Designing a minibinder against Probable prefoldin subunit 5

The starting design is a helical minibinder of 85 residues, lying against the helices of Probable prefoldin subunit 5 from Caenorhabditis. Every structure and binding effect described here is computed, and none is measured.

Target sequence: MAEEPKGVPLSELSLQQLGELQKNCEQELNFFQESFNALKGLLTRNEKSISALDDVKIATAGHTALIPLSESLYIRAELSDPSKHLVEIGTGYFVELDREKAKAIFDRKKEHITKQVETVEGILKEKRRTRAYISDAFQTKVQSQLATMNTQ

Starting binder: SSSAAARVFEKAIELLNSAPPNFNVEEAKRILRRLRREFRDELDPEDVELFGKAFALALYIKSRGRFSISELREIAREAVEEFRQ

The two are predicted to dock like this:
Amino acid sequence: MAEEPKGVPLSELSLQQLGELQKNCEQELNFFQESFNALKGLLTRNEKSISALDDVKIATAGHTALIPLSESLYIRAELSDPSKHLVEIGTGYFVELDREKAKAIFDRKKEHITKQVETVEGILKEKRRTRAYISDAFQTKVQSQLATMNTQ
Amino acid sequence: SSSAAARVFEKAIELLNSAPPNFNVEEAKRILRRLRREFRDELDPEDVELFGKAFALALYIKSRGRFSISELREIAREAVEEFRQ
């Protein structure tokens, strides 16, 4: 990913050029921050699914449930062990798993999301550094131009 | 369901990893249409919004920054439109 154009020194850019870089960097940061928040939202939803399994364990002991055998066929069943959960393994098919196996399946599914979050955190860190460099260069050039005006 | 967005996103990453290194915007849109067909009606409106933004980011990473922010935002909007149909 390119953070700066071809290594041109920031000190050589005009105030107008530095202003445009700052605007573009802010737009990039806004995009990455929004996307980061969305990835974190996906993680939160996955954790809520695990918590719902725990709530179902408490609430469903002894209850009758309909268990799909196919898209158009169901059987009536009683859940015999509240520590076990019906987990969808494909369209319309369910298996009974204990809580630890159900949690492992959910945890495995969030692994890629977690890796993406870590990658975006790195991108955000570098973009914030770039913003700081541009802001420093802009301020330096303003002060330099003001100093030139005062000696004339 | 609330876990559907994560499943759609994981499949999206799988499809992106299979794409040619120089894939373009039209190939990204084909991936969206395939995901819509496979996961028809599984995403609620909030999940669609989260997925769209996450998908655009995955495109940025996979494309190594070739797509502009404007293109990525347009693709995110298209993802939302695809799944709301």

Binder helix 1 sets F9 against target L39, L42, I113 and Q116. Helix 3 runs from target R45 to F32 and I123, and helix 4 covers target F31. Each design is compared with the reference, the best so far, which stays in place unless a design beats it.

1. The first swap is E10->Q, in helix 1, where the glutamate packs against and hydrogen-bonds to target H112. This design is predicted to underperform the reference. Q10 only grazes target K109 and H112, so the loss of close contact may be the cost.

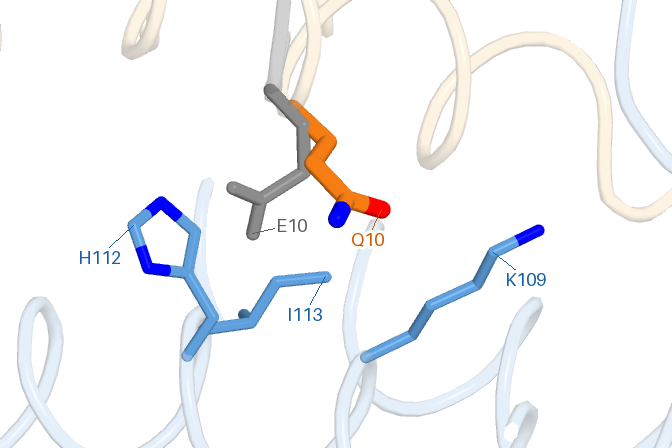
E10->Q near target K109, H112 and I113, with the old side chain gray, the new one orange and target residues blue. Throughout, dashed lines are the polar contacts of just the one model drawn; the text counts only contacts that most of the models share.

2. Binder R7, in helix 1, sits near the like charge of target K109. In the model, R7->E looks like neither a better nor a worse binder. E7 hydrogen-bonds to the backbone of target G90 but approaches target E88, perhaps trading one repulsion for another.

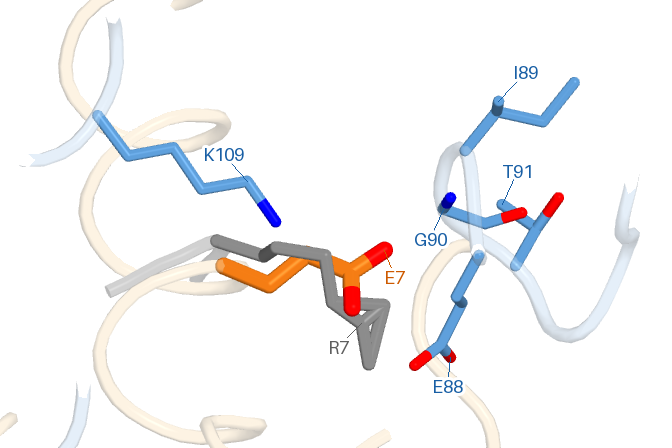
R7->E with target E88, G90 and K109.

3. In A6->S/R73->M, the alanine of helix 1 brushes target L42 and I113, while the arginine of helix 4 rests on target F31 and salt-bridges to E34. The predicted hold is looser. Both new residues make only faint contact. Binder K53 picks up target E34, but binder F9 loses Q116 and E10 loses H112. The weakened helix 1 contacts may matter, though neither swap is isolated.

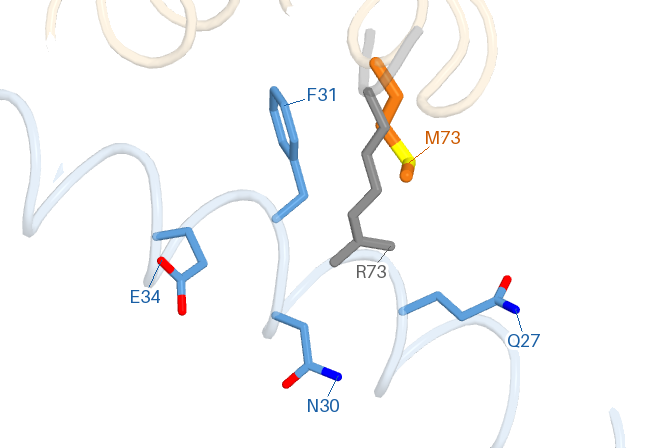
R73->M with target F31 and E34.

4. E10->Q/Y60->L changes the glutamate on target H112 and the helix 3 tyrosine on target F32 and I123. The pair is predicted to underperform the reference by a wide margin. The model finds no reliable placement, so contacts cannot be read. E10->Q alone costs less, suggesting that losing the large ring adds to the damage.

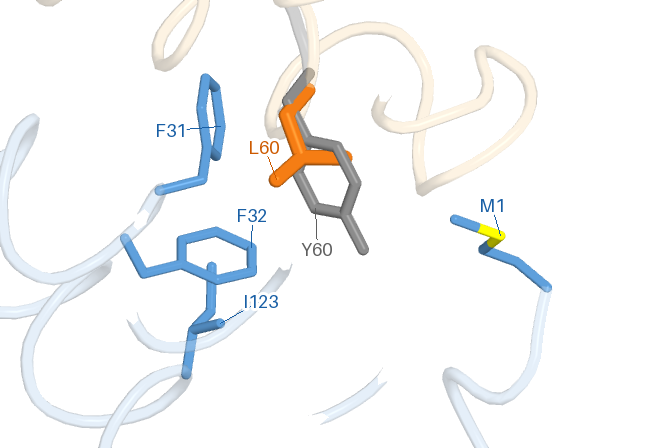
Y60->L with target F31, F32 and I123.

5. Binder G52, in helix 3, has no consistent contact with the target. The G52->A variant looks like a better binder in the model and becomes the reference. A52 makes no lasting contact either, so the interface does not explain the gain. Alanine favors a helix more than glycine does and may steady this one.

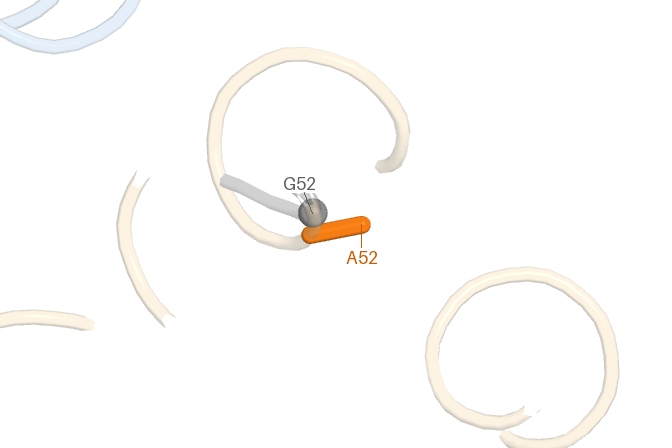
G52->A, with no target residue close enough to draw.

6. In S3->E/L57->A, the helix 1 serine skims target S49 and E88, and the helix 3 leucine lies against target F32, S35, L39 and V120. The predicted hold is tighter, and both swaps carry forward. E3 packs on target S49, binder D47 settles against target R45, and A57 makes only light contact. A smaller residue might let the helix seat better, but the credit cannot be divided.

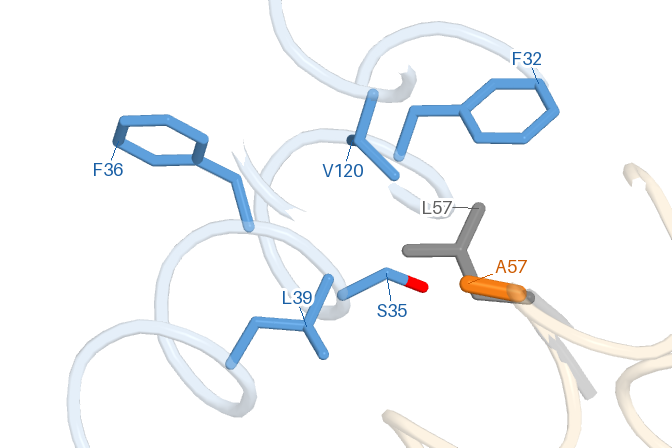
L57->A with target F32, S35, L39 and V120.

7. A5->M/I69->Y enlarges a helix 1 alanine that grazes target L42 and a helix 4 isoleucine on target E28, F31 and F32. This design is predicted to fall far below the reference. M5 reaches L42, Y69 loses F32, and the binder shifts. Some new contacts form, but binder E3, F9 and E46 lose target S49, I113 and R45, respectively. Added bulk at either site may displace the binder.

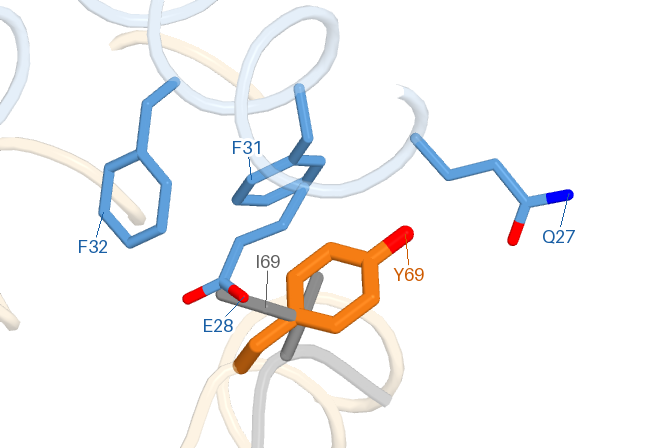
I69->Y with target E28, F31 and F32.

8. Binder I61, in helix 3, leans on target T119. The I61->L variant is predicted to be a worse binder. Leucine still touches T119, so the contacts give no clear cause. Isoleucine's branching next to the backbone may simply fit better.

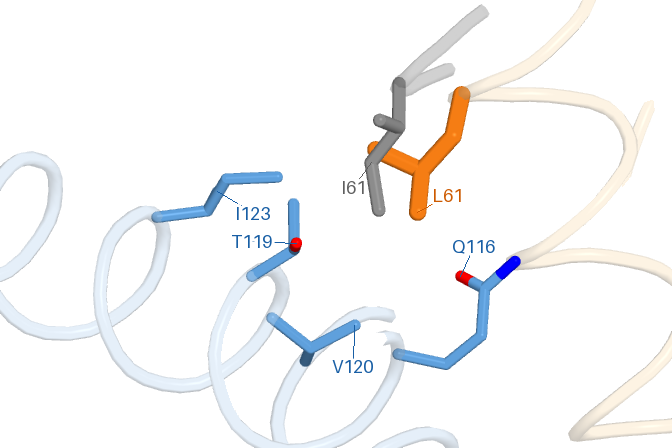
I61->L with target T119, V120 and I123.

9. E3->I/I61->L replaces the glutamate on target S49 and the isoleucine on target T119. The modelled hold is looser. I3 moves to target S70 and F106, L61 keeps T119, and binder K53 loses a backbone hydrogen bond with target S35. Since I61->L alone is unfavorable, the result says little about position 3.

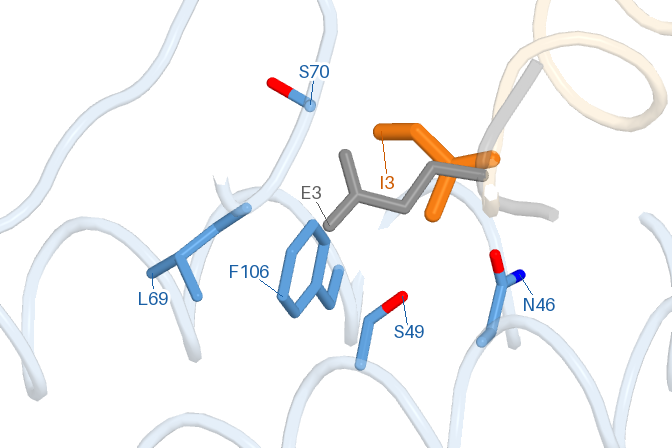
E3->I with target S49, S70 and F106.

10. R64->K changes a binder loop residue with no regular partner on the target. It is predicted to match the reference. Lysine keeps the charge and also stays clear of the interface, which probably explains the tolerance.

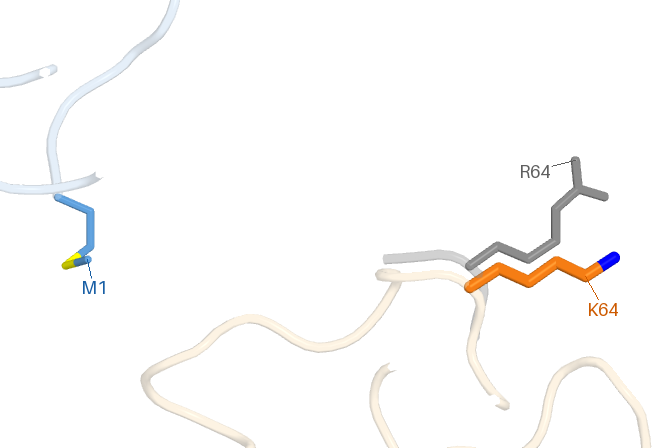
R64->K with target M1.

11. Binder K53, in helix 3, packs on target A38 and makes a backbone hydrogen bond with target S35. In the model, K53->A looks like a far worse binder. A53 only brushes target E34, S35 and A38, and binder L50 loses target R45. Lysine's long hydrocarbon stem probably supplies packing that a methyl group cannot.

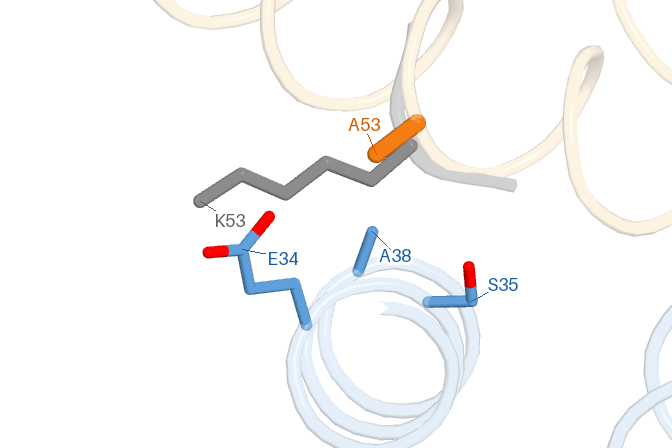
K53->A with target E34, S35 and A38.

12. The next swap is R7->D, at an arginine that now just skirts target K109. The predicted hold is tighter, and this becomes the reference. D7 forms a salt bridge with K109. Glutamate made no such bridge in the earlier background, so the shorter side chain may place its charge better.

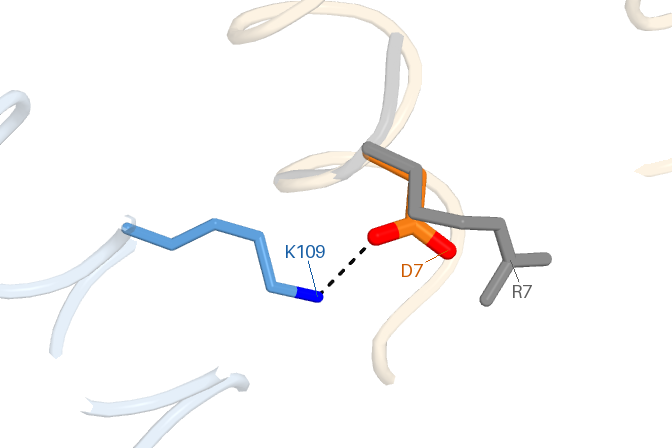
R7->D with target K109.

13. L50->I alters a helix 3 leucine lying on target A38 and G41. It is predicted to perform level with the reference. I50 keeps A38 and exchanges G41 for L42, so this patch seems to accept either hydrophobic shape.

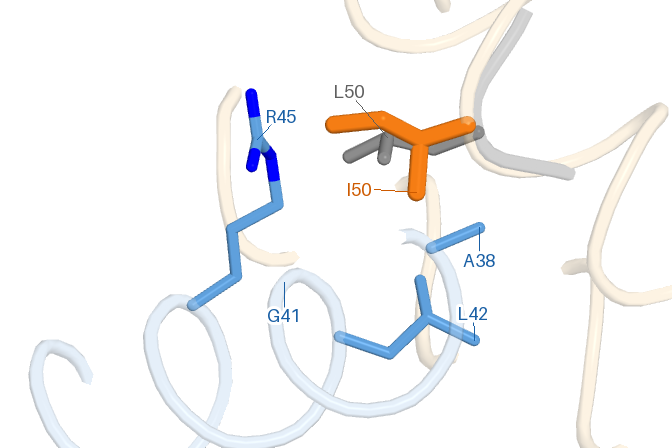
L50->I with target A38, G41 and L42.

14. Binder R73 lies on target F31 and pairs with target E34. The R73->E variant is predicted to bind neither better nor worse. E73 loses the salt bridge but stays on the ring, suggesting that the bridge contributes little.

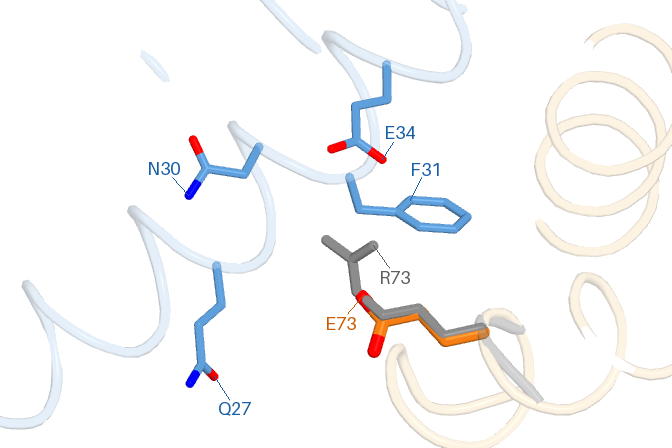
R73->E with target F31 and E34.

15. E10->I replaces a glutamate that now packs on target K109 and H112 and hydrogen-bonds to the histidine. The modelled hold is neither tighter nor looser. I10 keeps only the K109 packing, which glutamine lacked. Nonpolar contact there can apparently make up for the lost bond.

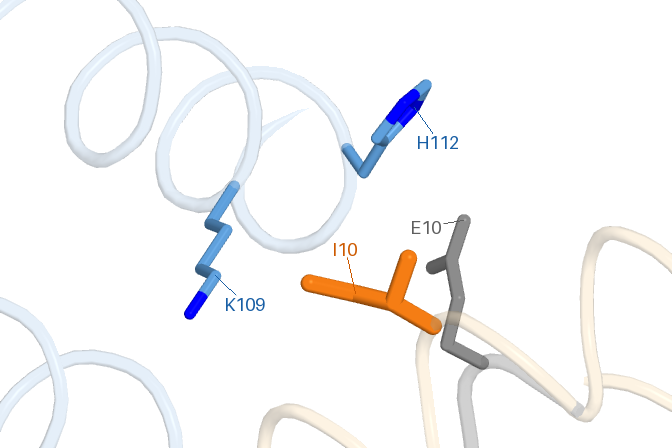
E10->I with target K109 and H112.

16. A6->V/I13->L changes helix 1 residues that sit loosely, the alanine near target L42, K109 and I113 and the isoleucine near target Q116. The pair is predicted to outperform the reference, and both swaps are kept. V6 packs on L42 and K109, and L13 on Q116. Filling these gaps probably helps, though either swap could be responsible.

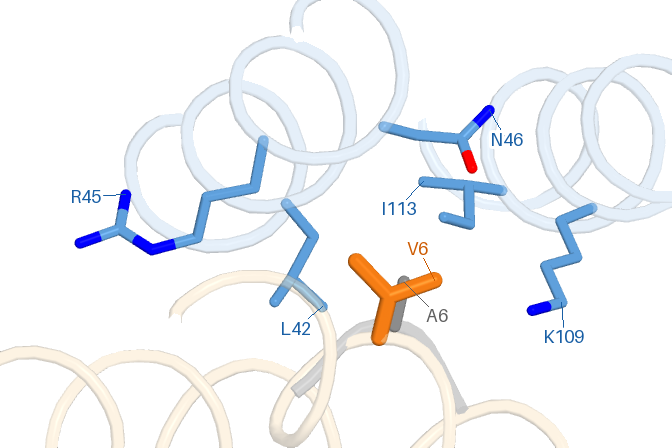
A6->V with target L42, K109 and I113.

17. E10->V/I69->V replaces the glutamate on target K109 and H112 and the isoleucine on target E28, F31 and F32. In the model, this looks like neither a better nor a worse binder. V10 gives up H112 and V69 gives up F32, while binder V6 gains target N46 and L13 gains H112. The gains may offset the losses.

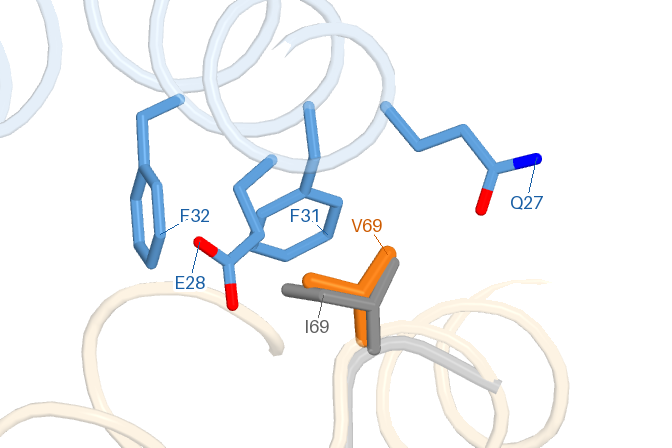
I69->V with target E28, F31 and F32.

The best overall is design 16, which carries S3->E/A6->V/R7->D/I13->L/G52->A/L57->A. It is predicted to bind far better than the start, and its interface is modelled with confidence.

Final binder: SSEAAVDVFEKALELLNSAPPNFNVEEAKRILRRLRREFRDELDPEDVELFAKAFAAALYIKSRGRFSISELREIAREAVEEFRQ

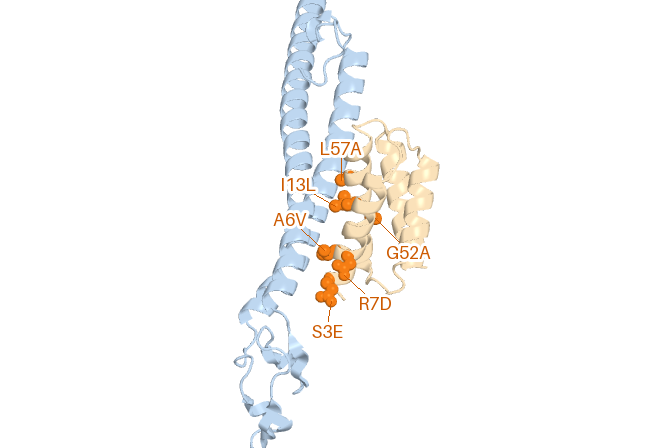
The final complex, with the target pale blue, the binder pale orange and side chains that differ from the start as orange spheres.

The predictions favor close hydrophobic packing along the target's helices. On binder helix 1, that means keeping F9 against target L39, L42, I113 and Q116, flanked by V6 and L13, which were tested together. Aspartate at binder position 7 suits target K109. Position 10 accepts glutamate or isoleucine, but glutamine fares worse.

On binder helix 3, the predictions favor leucine or isoleucine at 50, alanine at 52, the long K53 over target A38, and isoleucine at 61 against target T119. The ring of Y60 probably matters for target F32 and I123, whereas position 57 can be small, at least alongside E3. Binder E46 and D47 pair with target R45, though neither was varied. On helix 4, binder I69, L72 and R73 cover target F31, and the charge at 73 seems optional.

The models argue against trimming binder K53, putting leucine at 61, or enlarging positions 5 and 69 together. They also warn against changing Y60 to leucine, at least alongside Q10.